# Shaping a minibinder's interface with ribosomal protein uS10

The starting design is an 86-residue minibinder that lays its second and third helices against small ribosomal subunit protein uS10 from Thermotoga sp. All structures and binding effects described here are inferred by computation, not observed in experiments.

Target sequence: MPGQKIRIKLKAYDHELLDESAKKIVEVAKSTNSKVSGPIPLPTERTLYCVLRSPMKHKDSREHFEKRVHKRLIDIIDPSPKTIDALMRINLPAGVDVEIKL

Starting design: QHIDPDDPEAGRRFATRGIRRFRGDEAARGIFQRARRRLRGLIAELDRAEAAGGEVAFEAVRGTIRFLNILLQIAWTMAENARRHQ

In silico complex, binder last:
């Protein structure tokens, strides 16, 4: 589709890996003359991890662990085929997850 | 054209179709060939990890697989649009 925008959302527990990956994507898109917006930090996703042991007596006596998922948003506006080819050469490190919306 | 983004075999099969579909467009065909090669390598890595009986390596490469699968679909749309405007 003409005028297409690729919205890339990166997620990771390790914010240093996340920022490195986001930087790489932005650099590749810019080096192929695509218009780039970001990386924009999104609110950290917090997951409450509760360990319930039998027997459970009171709901308030649960153990709680917290996981933090850091997120970055990158928009690539009107990417060229050269940009797509270059992006395909990127290896995302372990622990960095990606979601792309069109 | 639905591809499960977590399924590297679906991606590999899609890339194979792209190689055939765009055989007259060297740039597009090259993109699909490169993506298929990468997906084949990731599949072999996953098979090796499972055969070693220890660790499932899928989470280590999940981001790369998802990235490739979605980019393949974009590449297909771009190549198809270019083909229609010739």
């Amino acid at each position: 589709m003409p005028g297409q925008k690729i919205r890339i959302k990166l997620k990771a527990y390790d914010h240093e890996l996340l920022d490195e990956s986001a930087k790489k994507i932005v650099e590749v898109a810019k080096s192929t003359n695509s218009k780039v917006s970001g990386p924009i930090p999104l609110p950290t996703e917090r997951t409450l991890y509760c360990v319930l042991r039998s027997p459970m007596k009171h709901k308030d006596s649960r153990e709680h662990f917290e996981k933090r998922v850091h997120k970055r948003l990158i928009d690539i506006i009107d990417p060229s085929p050269k940009t797509i080819d270059a992006l395909m050469r990127i290896n995302l490190p372990a622990g960095v997850d990606v979601e792309i919306k069109l | 054209q639905h591809i499960d983004p977590d399924d590297p075999e679906a991606g590999r099969r899609f890339a194979t179709r792209g190689i055939r579909r765009f055989r007259g467009d060297e740039a597009a065909r090259g993109i699909f060939q490169r993506a298929r090669r990468r997906l084949r390598g990731l599949i072999a890595e996953l098979d090796r990890a499972e055969a070693a009986g220890g660790e499932v390596a899928f989470e280590a490469v999940r981001g790369t697989i998802r990235f490739l699968n979605i980019l393949l679909q974009i590449a297909w749309t771009m190549a198809e649009n270019a083909r229609r405007h010739q």

Helix 3 supplies the hydrophobic center of the interface. Its Phe67 reaches among target Ile8, Ile25, Leu87, Ile90, Leu92, Val98 and Ile100. Binder Leu68, Leu71 and Leu72 gather around target Met88, while binder Ile70, Ile74 and Met78 extend the nonpolar surface from target Ile100 toward target Pro81.

Polar contacts border this center. Binder Thr64 hydrogen-bonds to the backbone of target Leu92, and binder Arg66 forms a salt bridge with target Asp97. On the binder's helix 2, Ile31 rests against target Asp85 and Met88, Arg34 pairs with target Asp85, and Arg38 reaches target Asn91.

Each candidate carries one or two substitutions in the binder and is compared with the incumbent, the best design so far.

## The center and the loop beside it

Thr64Tyr, in helix 3, ranks lower than the starting design. The threonine's hydrogen bond to the backbone of target Leu92 is replaced by bonds to target Asn91 and the Ile90 backbone, with the ring lying along that loop. However, binder Phe67 loses target Ile8 and Ile25, and binder Arg38 loses its bond to the target Met88 backbone. The bulky ring may win local contacts at the expense of the wider fit.

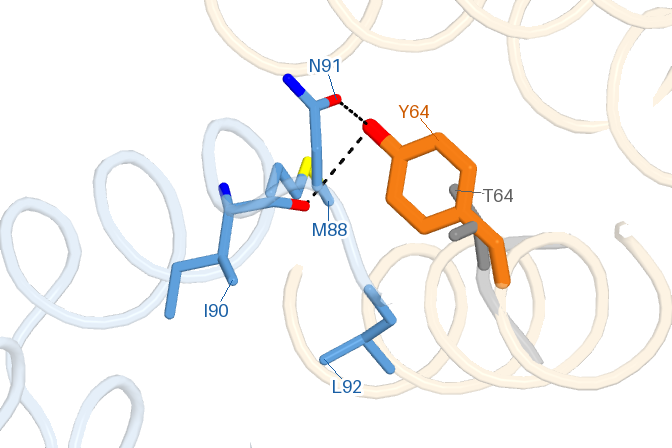
Thr64Tyr beside target Met88, Ile90, Asn91 and Leu92, with the old side chain in gray, the new one in orange and target residues in blue. These views use one predicted model apiece and draw its polar contacts as dashes; the text follows the consensus of the predictions, so the two can differ.

Arg38Ile together with Ile74Met is slightly disfavored by the calculation. Isoleucine at 38 touches target Met88 but cannot replace the arginine's hydrogen bonds. Methionine at 74 keeps target Ile6 and Leu102 while letting go of target Ile84, and binder Phe67 loses target Val98 and Ile100. Either substitution could account for the small cost.

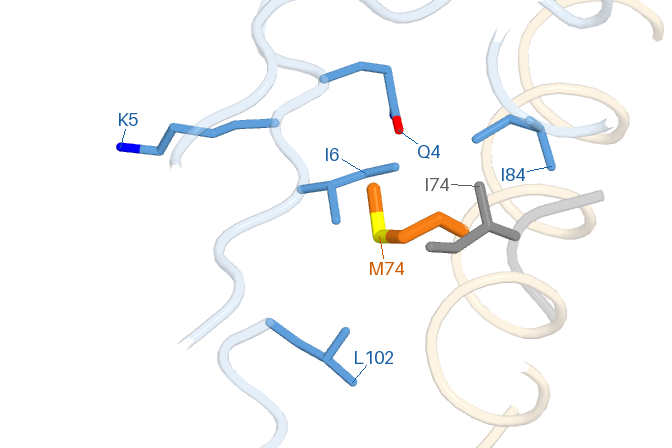
Ile74Met with target Gln4, Lys5, Ile6, Ile84 and Leu102.

Combining Ile31Leu and Gly63Asn leaves predicted affinity about the same. Leucine meets target Asp85 and Met88 just as isoleucine does. In helix 3, the glycine only grazes the target, whereas asparagine hydrogen-bonds to the backbone of target Pro93 and Val96. Polar groups must give up water to make such bonds, which may explain the lack of a net gain.

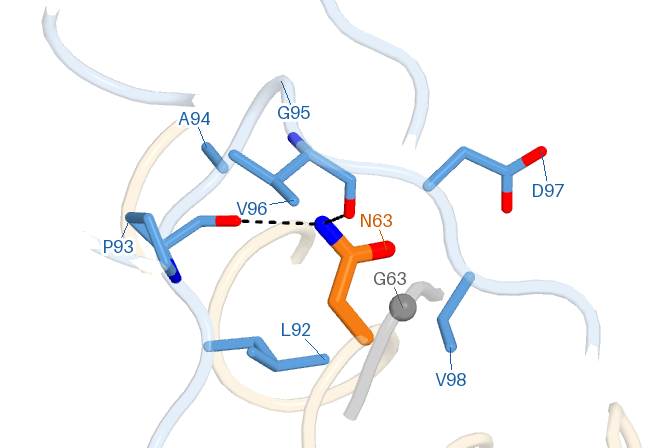
Gly63Asn beside the target segment from Leu92 to Val98.

Leu71Ile, in the middle of helix 3, ranks level with the incumbent. The side chain keeps target Leu87 and Met88 and trades target Ile84 for Ile100. One hydrophobic partner replaces another, so the site appears to accept either branching pattern.

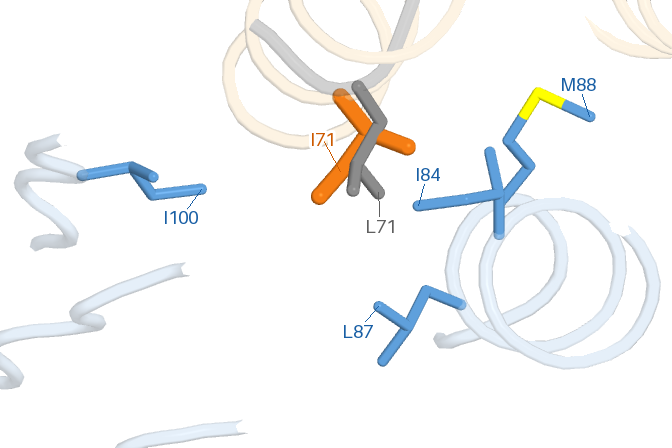
Leu71Ile among target Ile84, Leu87, Met88 and Ile100.

## The charged borders

Arg34Glu, in helix 2, is predicted to weaken binding greatly. The arginine forms a salt bridge with target Asp85, although it also lies near the like charge of target Arg89. With glutamate, the binder cannot be placed reliably, so there are no new contacts to interpret. A plausible reading is that attraction to target Asp85 turns into repulsion, and target Arg89 does not compensate.

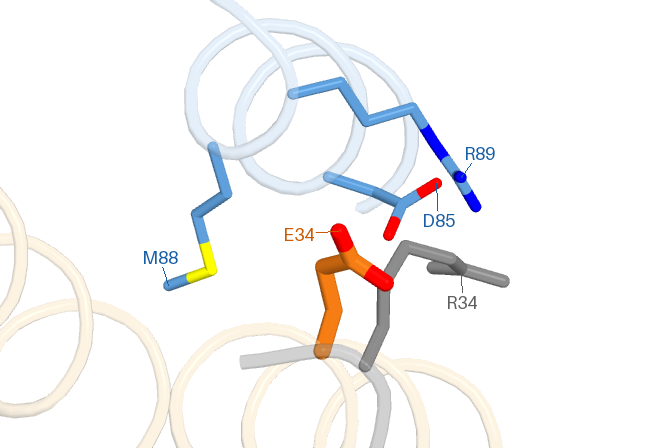
Arg34Glu with target Asp85, Met88 and Arg89.

The pair Arg62Asn and Gly63His is neither favored nor disfavored. Binder Arg62 only brushes target Asp97, and asparagine has no lasting contact, so little is given up. Histidine at 63 lies against target Leu92, Gly95 and Val96 and bonds to the backbone of the last, while binder Phe67 loses target Ile8 and Ile25. There seems to be room at 63, but no clear reward for filling it.

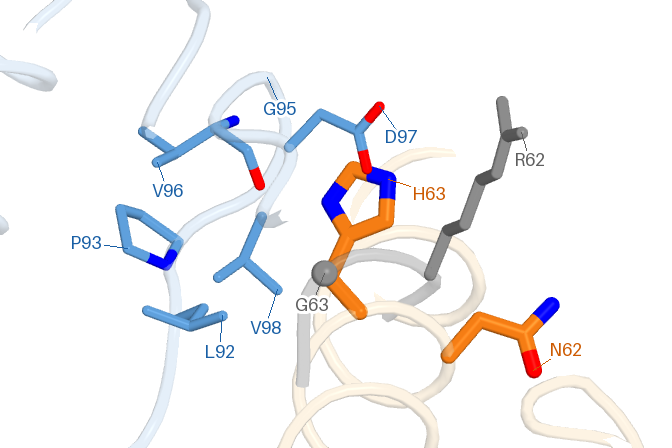
Gly63His and Arg62Asn near target Leu92, Pro93 and Gly95 through Val98.

## Around target Ile84

Ile74Pro makes little difference to the ranking. Proline retains target Ile6 and Leu102 but not Ile84, and the salt bridge from binder Arg66 to target Asp97 disappears. Proline also lacks the backbone hydrogen that a helix normally needs. The contacts do not explain why it is tolerated here, and it is not carried forward.

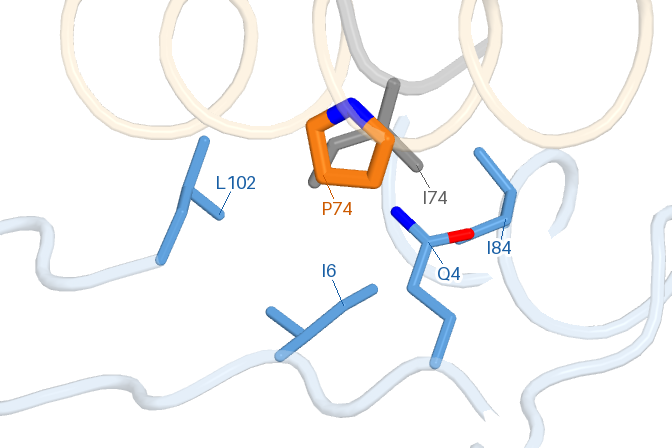
Ile74Pro with target Gln4, Ile6, Ile84 and Leu102.

With Ile31His, predicted affinity is essentially unchanged. Histidine keeps the isoleucine's partners, target Asp85 and Met88, adds target Pro81 and Ile84, and hydrogen-bonds to that proline's backbone. Meanwhile binder Phe67 and Leu71 shed some hydrophobic contact, so gains on helix 2 may be offset on helix 3.

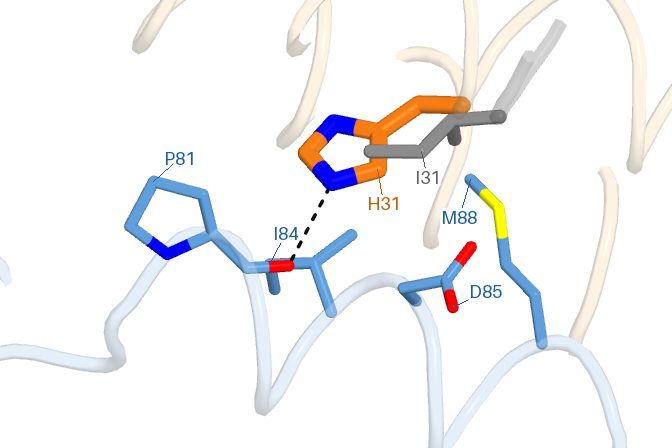
Ile31His against target Pro81, Ile84, Asp85 and Met88.

A candidate carrying Ile31Tyr and Ala75Val ranks far lower. Tyrosine bonds to the backbone of target Pro81, as histidine does, but loses target Met88. Valine presses against that methionine, which the alanine in helix 3 scarcely reaches. Enlarging both side chains over the same target helix may crowd the interface, though the contacts explain neither the size of the drop nor which substitution causes it.

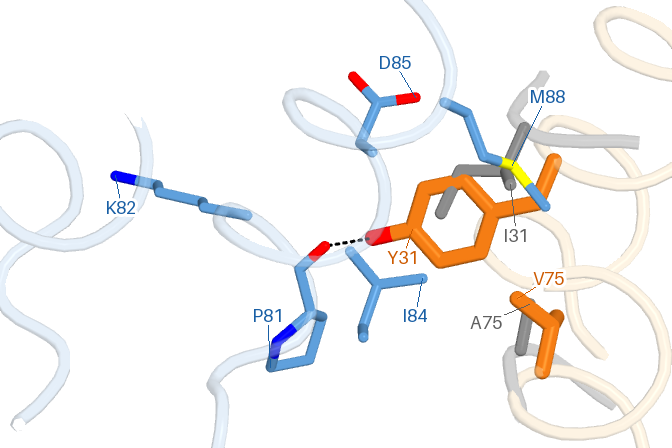
Ile31Tyr and Ala75Val with target Pro81, Lys82, Ile84, Asp85 and Met88.

Ile74Leu plus Met78Leu ranks alongside the incumbent. Leucine at 74 preserves the isoleucine's contacts and adds target Gln4. At 78, the shorter leucine largely withdraws from target Pro79, Ser80, Pro81 and Ile84, which methionine covers. The effects may cancel, or both may be small.

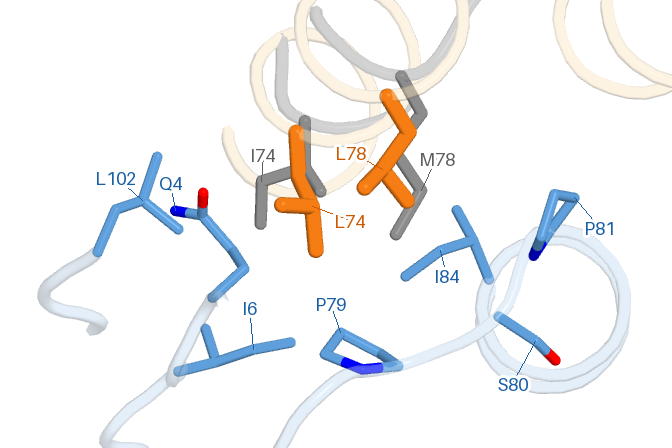
Ile74Leu and Met78Leu with target Gln4, Ile6, Pro79, Ser80, Pro81, Ile84 and Leu102.

## The central pocket and its rim

Arg38Tyr with Phe67Trp has no appreciable effect on predicted binding. Tryptophan occupies much the same hydrophobic pocket as phenylalanine, dropping target Ile90 and adding a hydrogen bond to the target Leu87 backbone. Tyrosine exchanges the arginine's hydrogen bonds for contact with target Met88, and binder Arg62 gains a salt bridge to target Asp97. In this pairing, at least, the pocket accepts a larger aromatic ring.

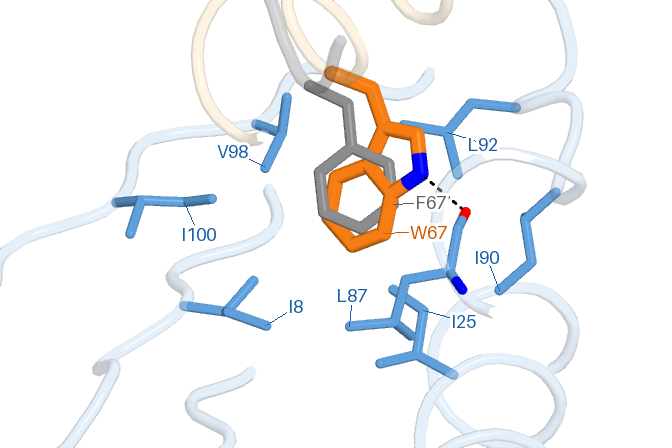
Phe67Trp among target Ile8, Ile25, Leu87, Ile90, Leu92, Val98 and Ile100.

When the substitutions are Arg38Met and Phe67Val, predicted affinity decreases sharply. The calculation finds no dependable arrangement of the complex. Methionine cannot make the arginine's hydrogen bonds, and valine is probably too short to fill the pocket. Since other candidates lose binder Arg38 at little or no cost, the missing ring is the likelier cause, although it is not tested alone.

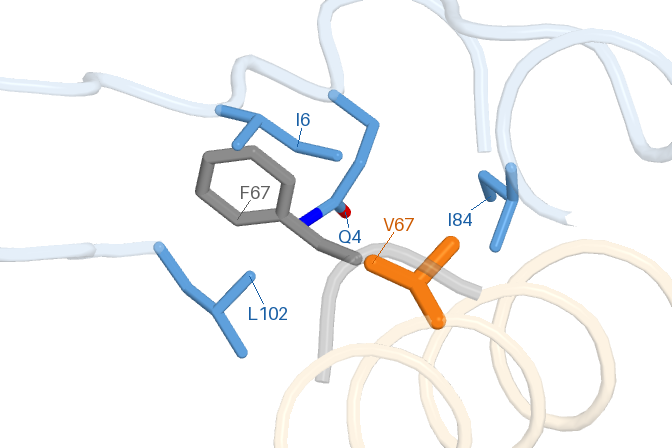
Phe67Val, with the old binder laid onto the new pose and target Gln4, Ile6, Ile84 and Leu102 drawn.

## The outer edge

Asn81Ile, near the end of helix 3, ranks higher and replaces the starting design as the incumbent. Asparagine hardly reaches target Met1, whereas isoleucine settles against it. A nonpolar side chain suits methionine, and isoleucine is also generally more compatible with a helix than asparagine. Either property could contribute, even as binder Phe67 loses target Ile8 and binder Leu71 loses target Ile84.

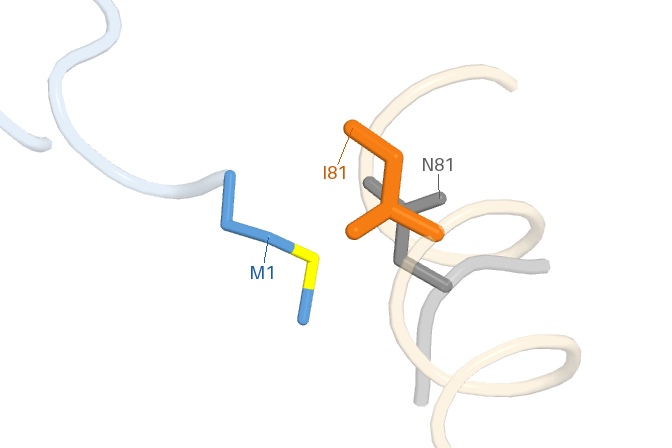
Asn81Ile next to target Met1.

Adding Gly30Tyr to this incumbent leaves the ranking about where it is. Glycine and tyrosine alike make only glancing contact with target Asp85 from helix 2. The ring apparently finds little to bury itself against, and glycine stays.

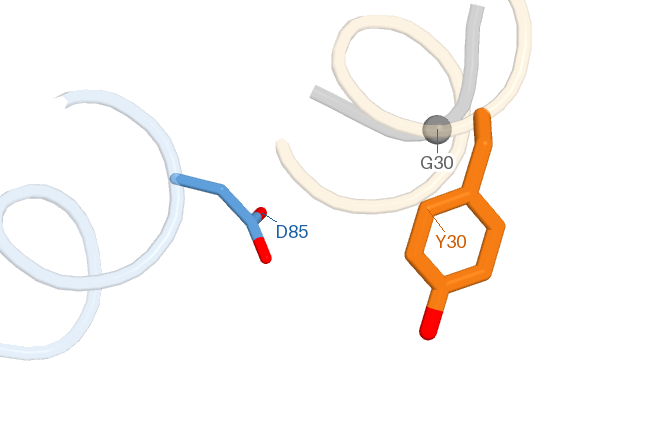
Gly30Tyr near target Asp85.

## The target's last strand and neighboring helix

Ile70Leu and Leu72Met together are predicted to strengthen binding, and both join Asn81Ile in the incumbent. Where isoleucine at 70 meets only target Ile100, leucine spreads along target Val98, Glu99 and Ile100. Methionine at 72 stays on target Met88. In addition, binder Leu71 reaches target Ile100 and binder Thr77 reaches target Leu102. Helix 3 seems to fit the strand more closely, but the credit belongs to the pair.

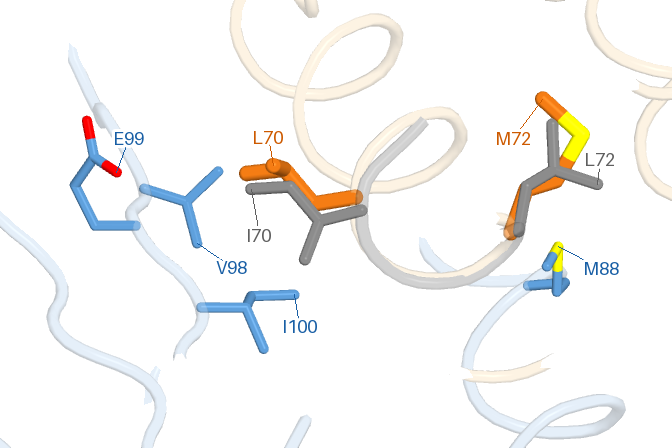
Ile70Leu and Leu72Met with target Met88, Val98, Glu99 and Ile100.

The calculation strongly disfavors Arg34Tyr combined with Glu59Tyr. In the incumbent, binder Arg34 lies against target Asp85, Met88 and Arg89 and makes its salt bridge, while binder Glu59 only skims target Ala94 and Gly95. The candidate's placement is too uncertain to assign contacts to either tyrosine. Loss of the salt bridge would fit the result for Arg34Glu, though a cost at 59 cannot be excluded.

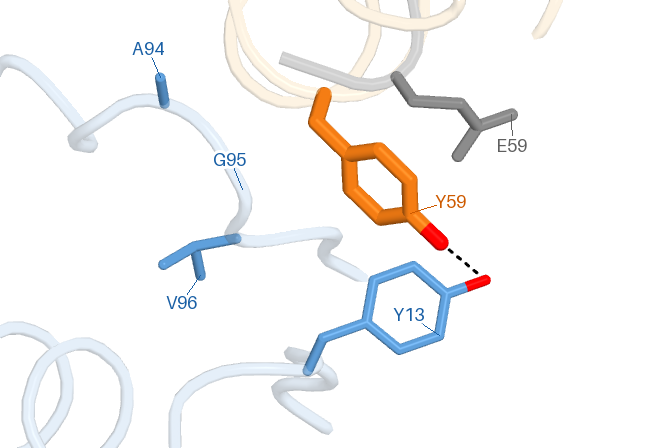
Glu59Tyr, with the old binder superimposed on the new pose and target Tyr13, Ala94, Gly95 and Val96 drawn.

Arg34His with Ala35Phe, both in helix 2, ranks lower. Histidine still touches target Met88 but offers target Asp85 a hydrogen bond in place of a salt bridge. Phenylalanine extends the alanine's contact with target Met88 to target Ile84, while binder Ile31 loses that methionine and binder Arg66 loses its salt bridge. A mostly neutral histidine may be a poor substitute for arginine here, and the new phenyl ring may also shift the fit.

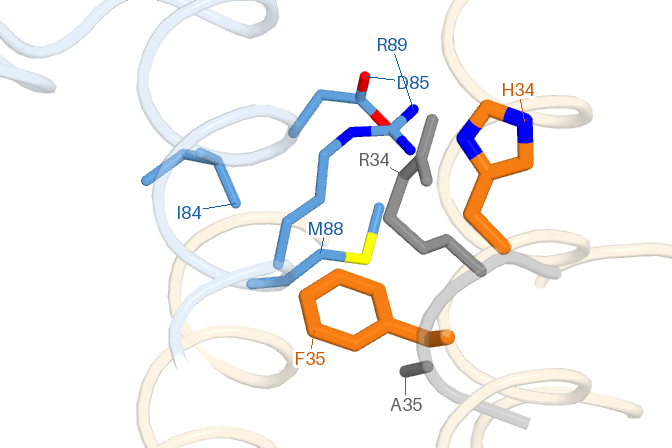
Arg34His and Ala35Phe beside target Ile84, Asp85, Met88 and Arg89.

With Gly63Ala and Ile74Val, predicted affinity increases slightly, and both are kept. Alanine, like glycine, sits at the fringe of target Leu92 and Val96. Valine retains target Ile6 and Leu102 and touches target Ile84 instead of Ile100. These contacts offer no clear explanation. Alanine may steady helix 3 better than glycine does, but neither substitution is isolated.

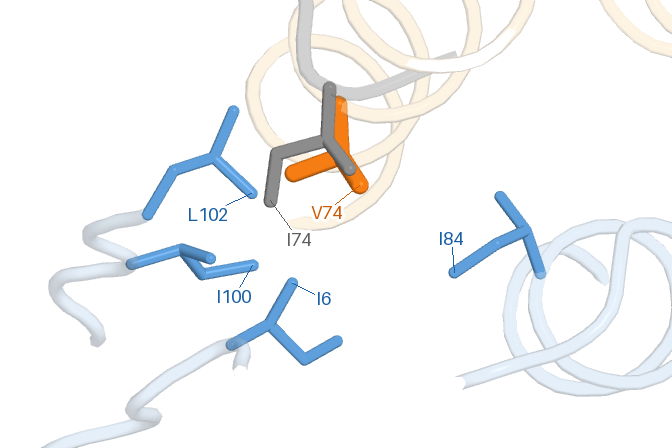
Ile74Val among target Ile6, Ile84, Ile100 and Leu102.

## The whole interface

The best design overall carries Gly63Ala, Ile70Leu, Leu72Met, Ile74Val and Asn81Ile, all in helix 3. It ranks far higher than the starting design, and its interface is predicted with confidence.

Final design: QHIDPDDPEAGRRFATRGIRRFRGDEAARGIFQRARRRLRGLIAELDRAEAAGGEVAFEAVRATIRFLNLLMQVAWTMAEIARRHQ

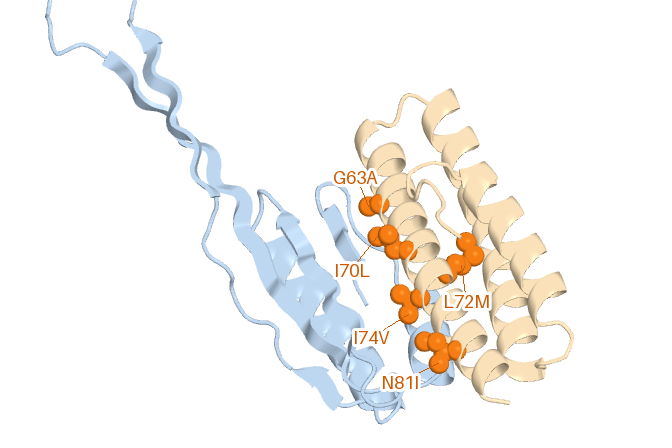
The final complex, with the target in pale blue, the binder in pale orange and the side chains that differ from the start as orange spheres.

Against this target, the predictions favor a hydrophobic helix flanked by charged contacts. Binder position 67 appears to need a large aromatic side chain for the pocket around target Leu92, Val98 and Ile100. Position 34 is best left as arginine, facing target Asp85: every candidate that replaces it ranks lower. The best design also retains its Leu68, Leu71 and Met78 in the nonpolar face, and its Arg38, Thr64 and Arg66 along the polar border.

Around these anchors, the favored substitutions are modest and nonpolar. They are isoleucine at 81 against target Met1, leucine at 70 along the target strand together with methionine at 72 on target Met88, and, by a small margin, alanine at 63 together with valine at 74. Extra hydrogen bonds from binder positions 31, 63 or 64 bring no predicted gain. The calculations argue against a negative charge at 34, a bulky ring at 64, enlarging 31 and 75 together and, most likely, a small side chain at 67.